Q: The target is an HTH arsR-type domain-containing protein from Companilactobacillus: MTIEQTVKVHRALGDITRFKIVLHLQNGRSLCPSDLSHELNEIPASTLSHHLKVLIDCGLLIREKSGTYIDYSLNFKIAEKFLTKIEIGD

The starting design is a 74-residue minibinder: MSVSEIIERAVEEKREILSEMPPEEVAYEFLSVMFSGYKELGARSSEEEEEEYLEAISEIAVESLEELIEEEEQ

This is the structural model for those sequences.
């Protein structure tokens, strides 16, 4: 990951909603939009979609589609480098 | 510890990281500092205090990293 990409990552994580999305996806979790909305106190779908796009654009998240099913998870290549130095959430 | 004190300590830790590490490691260590400081806020801080912390720390990190990028281009 380049320093320029890392700048985008820091900008993305400066928002509490996006930061909490990352926390919910720690430990190799994969969650669909419904699950994420629930964990974030039922935030509107359009708001969640916007935040997920920002996180995907900076490279922190991976979106996987299987038929009609969509899941989000942390980008292992990036998360591996900093999550091993911090405690997993809760 | 107050939000302000946690932010001030994180700023100092980032300054030490900048002086001791190559730029690629600085970027990842800054993320580690962000998560550690958030954890210290814990259940005792409000959502507004959490937001204040994240905004302040990310802004400082971005500024420091952009300065490193400019220094490498000289």
């Amino acid at each position: 990951m380049t320093i320029e990409q890392t700048v985008k990552v820091h900008r993305a994580l400066g928002d509490i909603t996006r930061f909490k999305i990352v926390l919910h996806l720690q430990n190799g979790r994969s969650l669909c939009p419904s699950d994420l909305s629930h964990e974030l106190n039922e935030i509107p779908a359009s708001t969640l979609s916007h935040h997920l796009k920002v996180l995907i654009d900076c490279g922190l998240l991976i979106r996987e589609k299987s038929g009609t099913y969509i899941d989000y998870s942390l980008n292992f290549k990036i998360a591996e480098k900093f999550l091993t130095k911090i405690e997993i959430g809760d | 510890m107050s939000v302000s004190e946690i932010i001030e300590r994180a700023v100092e830790e980032k300054r030490e990281i900048l002086s001791e590490m190559p730029p690629e490691e600085v970027a990842y260590e800054f993320l580690s500092v962000m998560f550690s400081g958030y954890k210290e806020l814990g259940a005792r801080s409000s959502e507004e205090e959490e937001e204040e912390y994240l905004e302040a720390i990310s802004e400082i990190a971005v500024e420091s990293l952009e300065e490193l990028i400019e220094e490498e281009e000289q």

How does it sit?

A: Its second helix lays L31, M34, F35 and Y38 on a hydrophobic target patch around L13, F19 and F82. Its third follows the target from I3 to K20, forming salt bridges to R11 and K20. All structures and effects here are a model's predictions, plausible but untested.

Q: Taking the best design so far as the template, what does the binder mutant P23L+I69R do?

A: P23 grazes target I3, and I69 rests on target I3 and E4. The model finds binding about as likely as before, so the template stays. Both new residues contact I3, with no evident net benefit.

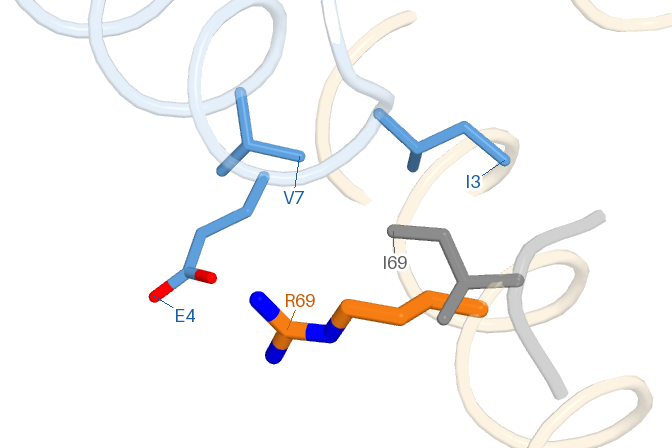
I69R near target I3, E4 and V7, with the old side chain gray, the new orange and the target's residues blue. Each close-up shows one of several predicted models, with close polar atoms joined by dashes; the text follows the consensus of the predictions, so the two can differ.

Q: And F35Y+E55L?

A: F35 nestles among target L13, F19, V22, L23, F82 and I86; E55 skims target G14. Predicted binding is essentially unchanged. Y35 hydrogen-bonds to the target's E87 backbone but leaves L13, V22 and F82, perhaps an even trade.

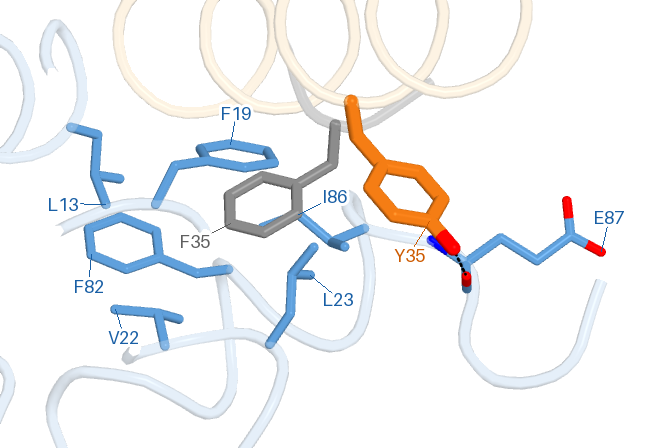
F35Y among target L13, F19, F82 and E87.

Q: What about A27G+G42F?

A: A27 touches target T6, while G42 has no steady partner. This mutant is more likely to bind, by the model, and becomes the template. G27's backbone hydrogen-bonds to target H10, and F42 covers target I86, E87 and I88. A closer approach, added burial or both could explain the gain.

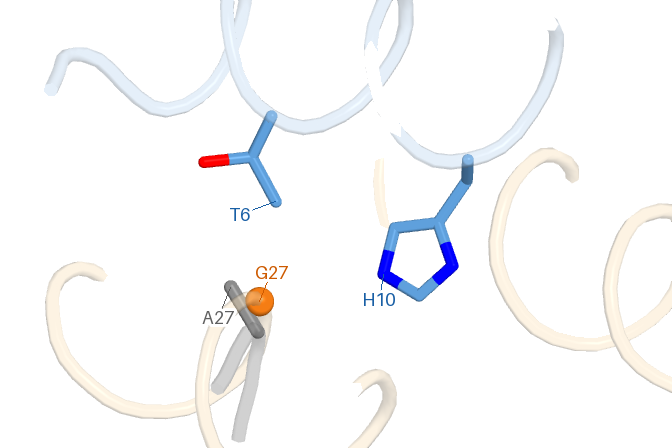
A27G beside target T6 and H10.

Q: How does L65K+E66M+I69R fare?

A: L65 lies against target I3, T6, V7 and H10, E66 pairs with target R11, and I69 meets target I3 and E4. The model makes binding far less likely and gives no reliable pose. I69R is tolerated earlier, so suspicion falls on burying lysine or losing the salt bridge.

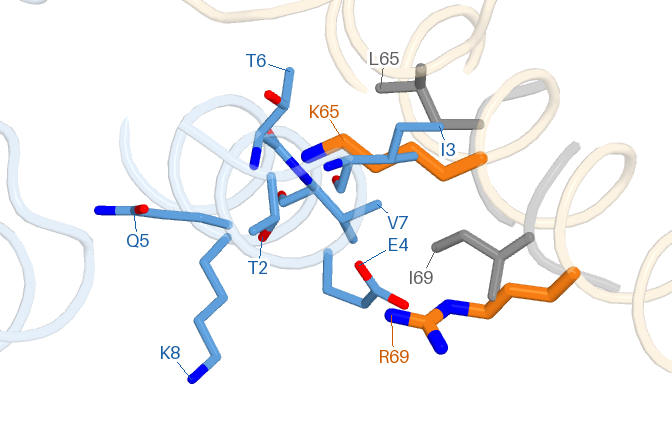
L65K and I69R overlaid on the earlier pose, near target I3, E4 and V7.

Q: And Y28V alone?

A: Y28 leans on target M1 and K81. Binding is predicted to be more likely, and the mutation joins the template. V28 keeps only K81. The ring may be too bulky here, though the contacts don't explain the gain.

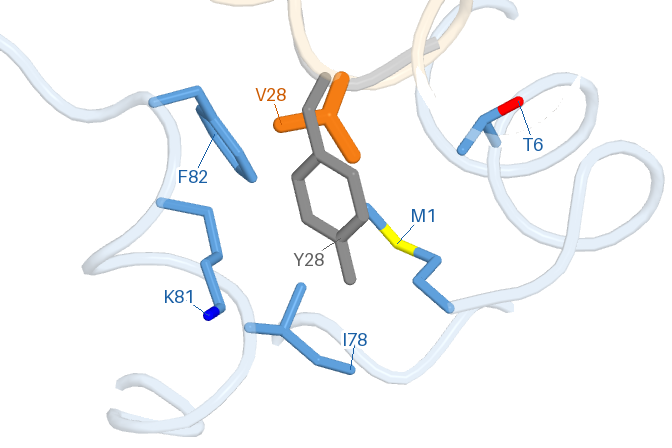
Y28V near target M1, K81 and F82.

Q: What comes of K39Y+L65V+I69T?

A: K39 lies along target T84 and I86, while L65 and I69 cover the target helix around I3. By the model, this mutant is far less likely to bind. Y39 hydrogen-bonds to target Q26, but V65 and T69 hardly reach the helix, suggesting they are too short.

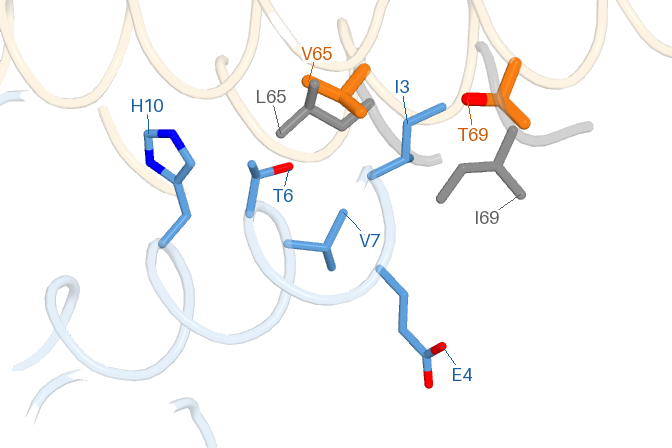
L65V and I69T facing target I3, T6 and V7.

Q: And S32M+L54F?

A: S32 brushes target K81 and F82; L54 sits on target G14, I16 and F19. The predicted chance of binding falls sharply. M32 reaches target K85 and I86, and F54 keeps leucine's partners, but binder E47 loses its salt bridge to target K20. Either larger residue might nudge the helices out of place.

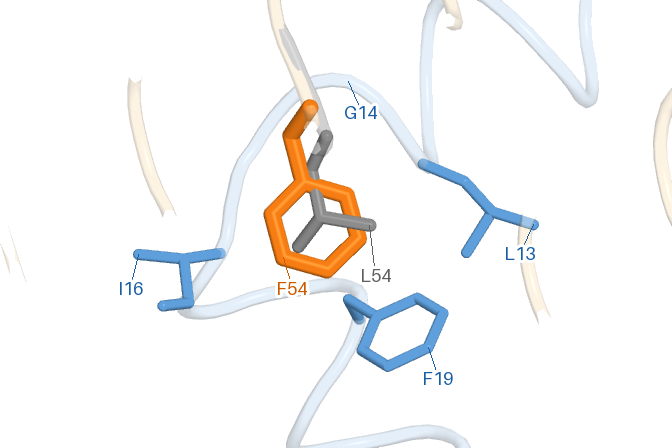
L54F against target G14, I16 and F19.

Q: What does M34L+K39A+F42L do?

A: M34 contacts target L13 and F19, K39 target T84 and I86, and F42 target I86 through I88. Binding becomes much less likely in the model. L34 keeps both partners, but A39 retains only I86 and L42 merely grazes the loop, so a looser hold there may be responsible.

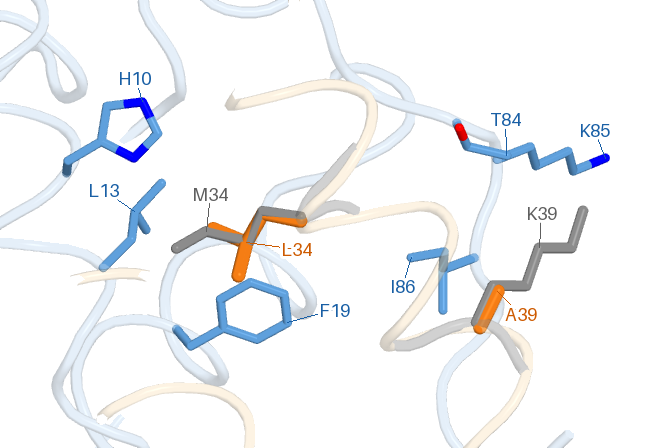
M34L and K39A with target L13, F19, T84 and I86.

Q: And M21S+E67K?

A: Neither original residue steadily touches the target. The mutant is modelled as about equally likely to bind, and the template stays. The replacements find no partners either, which probably explains it.

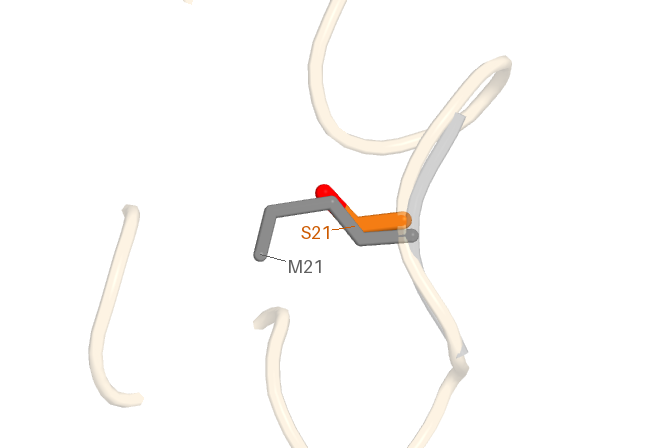
M21S, with no target residue close enough to draw.

Q: How about K39T+L65V+E66M?

A: K39 meets target T84 and I86, L65 the target helix around V7, and E66 target R11. The model rates binding far less likely. T39 and V65 make only glancing contact, and M66 swaps the salt bridge for target V7. Any of these losses could matter.

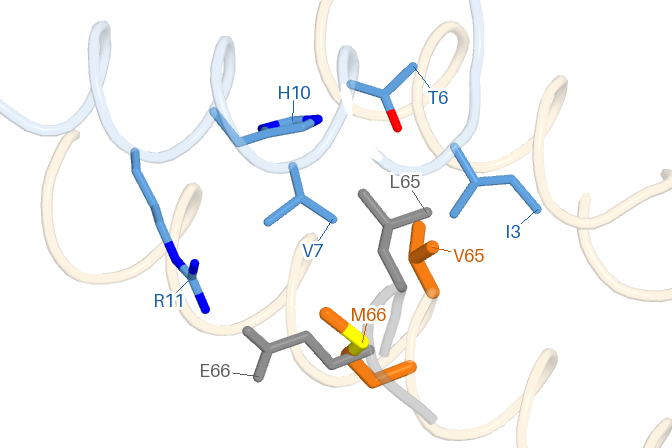
L65V and E66M near target I3, V7 and R11.

Q: And M34Y+K39E+F42L?

A: M34 rests on target L13 and F19, while K39 and F42 hold the target loop around I86. This one is much less likely to bind, by the model. Y34 adds hydrogen bonds to target H10, which binder L65 stops touching. E39 keeps only I86 and L42 again scarcely reaches, so the loop is a plausible weak point.

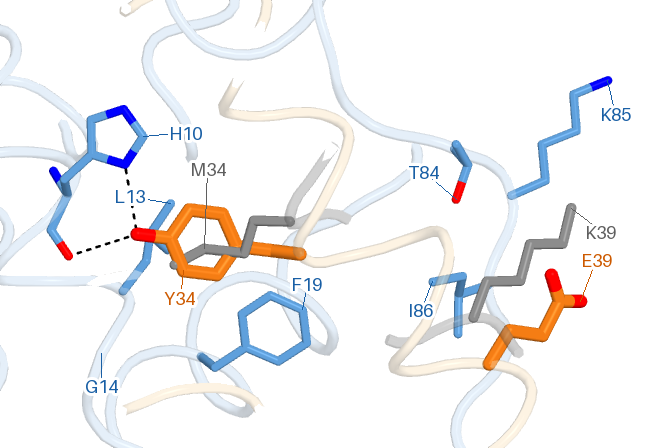
M34Y and K39E with target H10, F19 and I86.

Q: What about Y38D alone?

A: Y38 spans target F19, L23 and I86. Predicted binding is far less likely, with no dependable pose. The cost belongs to this one mutation, probably because a short, charged side chain cannot cover that hydrophobic surface.

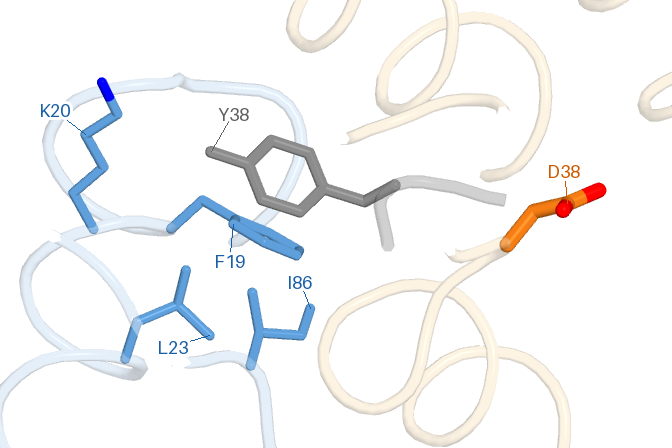
Y38D overlaid on the earlier pose, near target F19, L23 and I86.

Q: And G27E+F42R+L54H?

A: G27 hydrogen-bonds to target H10, F42 covers target I86 through I88, and L54 meets target G14, I16 and F19. The modelled likelihood of binding drops steeply, and the pose is uncertain. Polar groups at three close-fitting sites may be costly, but their effects cannot be separated.

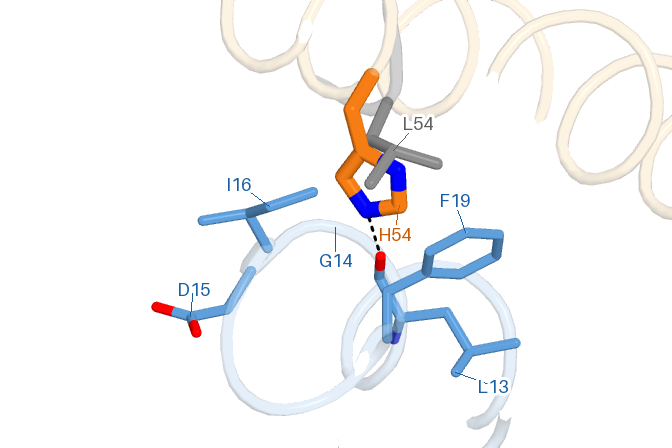
L54H beside target G14, I16 and F19.

Q: What happens with M34Y+F35W?

A: Both originals touch target L13 and F19, and F35 also reaches target F82 and L83. The mutant is less likely to bind, by the model. Y34 again hydrogen-bonds to target H10, while W35 moves to target L23, T84 and I86, hydrogen-bonding to T84. These bonds apparently fail to repay the disturbed packing.

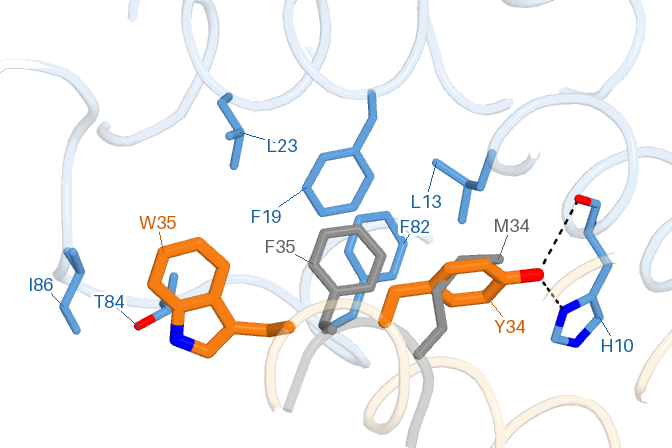
F35W and M34Y among target H10, L13, F19 and T84.

Q: And F30T+M34L+A61K?

A: F30 skims target H10, A61 sits against it, and M34 touches target L13 and F19. Binding comes out far less likely, and the model cannot place the binder reliably. Lysine may crowd H10, though there are no contacts to confirm that.

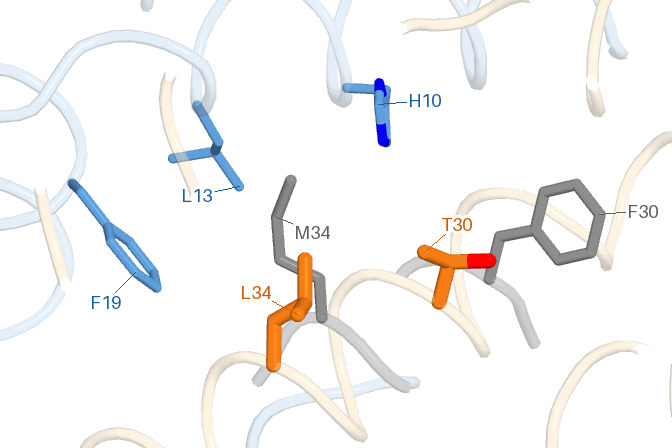
M34L and F30T near target H10, L13 and F19.

Q: How does L31N+E55Q fare?

A: L31 fits among target V9, H10 and F82; E55 brushes target G14. The model considers this mutant much less likely to bind. Q55 still brushes G14, but N31 keeps only F82, and binder G27 loses its hydrogen bond. Lost hydrophobic packing at 31 seems the likelier cause.

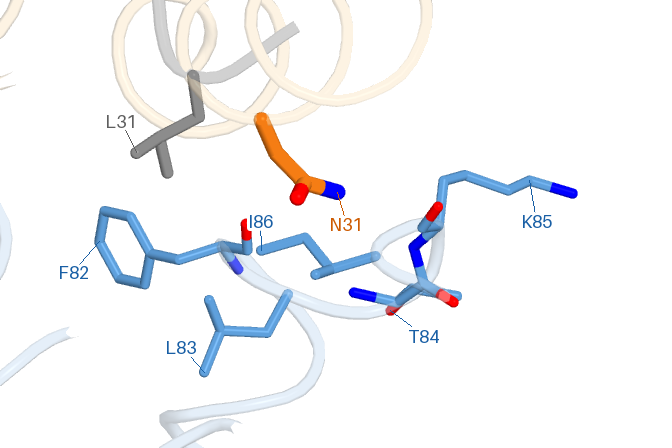
L31N near target F82, L83 and T84, with the old binder overlaid on the new pose.

Q: And S32K+S45G+E51R?

A: S32 grazes target K81 and F82, S45 lies in a loop without steady target contact, and E51 touches target I16. By the model, binding is more likely, so all three enter the template. K32 settles on F82, R51 keeps I16, and G45 stays free. Added packing, altered charge or loop flexibility could each contribute.

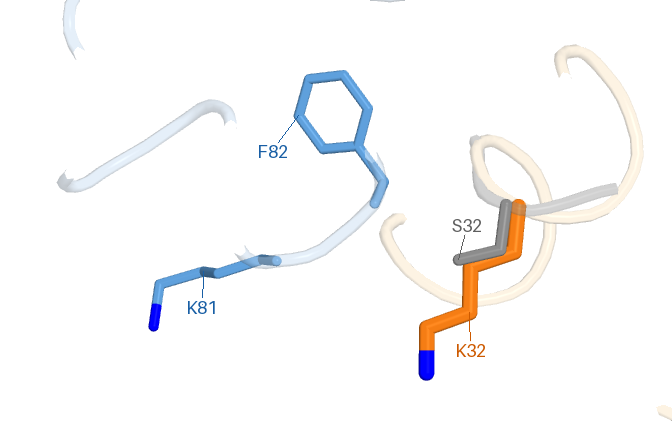
S32K beside target K81 and F82.

Q: What about F42Y+L54Y+V62Y?

A: F42 covers target I86 through I88, L54 target G14, I16 and F19, and V62 target V7 and R11. Binding is far less likely, the model predicts. Y54 adds hydrogen bonds to the target backbone, but Y42 leaves the loop to bond with target H24, and Y62 loses V7. The lost packing may outweigh the new bonds.

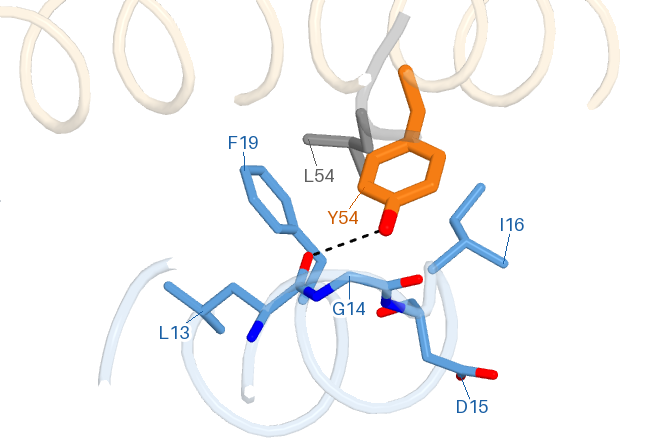
L54Y against target L13, G14, D15, I16 and F19.

Q: Which design is best overall?

A: The one carrying A27G+Y28V+S32K+G42F+S45G+E51R, which the model finds far more likely to bind than the start, with a confidently predicted interface: MSVSEIIERAVEEKREILSEMPPEEVGVEFLKVMFSGYKELFARGSEEEEREYLEAISEIAVESLEELIEEEEQ

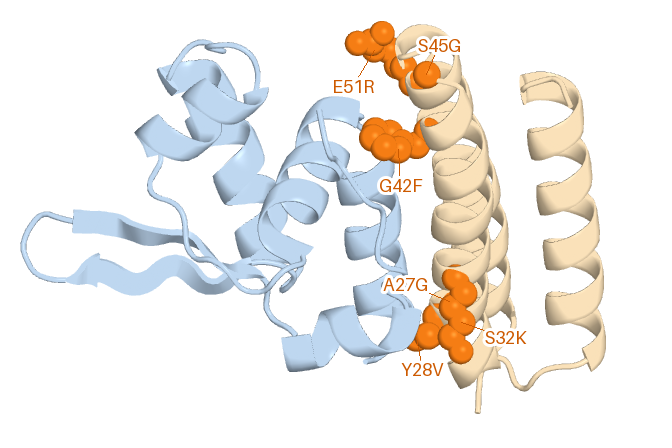
The final complex, with the target pale blue, the binder pale orange and side chains that differ from the start as orange spheres.

Q: What does this target want from a binder?

A: The predictions favor a hydrophobic core of binder L31, M34, F35, Y38 and L54 over the target patch around L13, F19 and F82, with the most direct evidence for Y38. Nearby, they favor compact residues at binder 27 and 28, lysine at 32, and K39 and F42 along the target's I86 loop. On the binder's third helix, they favor a full-length leucine at 65 and retain E47, E50 and E66 opposite target K20 and R11.

They disfavor polar or charged replacements in the core, shorter side chains at 39, 42 and 65, and bulkier rings at 34 or 54, even when these add hydrogen bonds. Most of those lessons come from combined mutations, so each position's share remains an inference.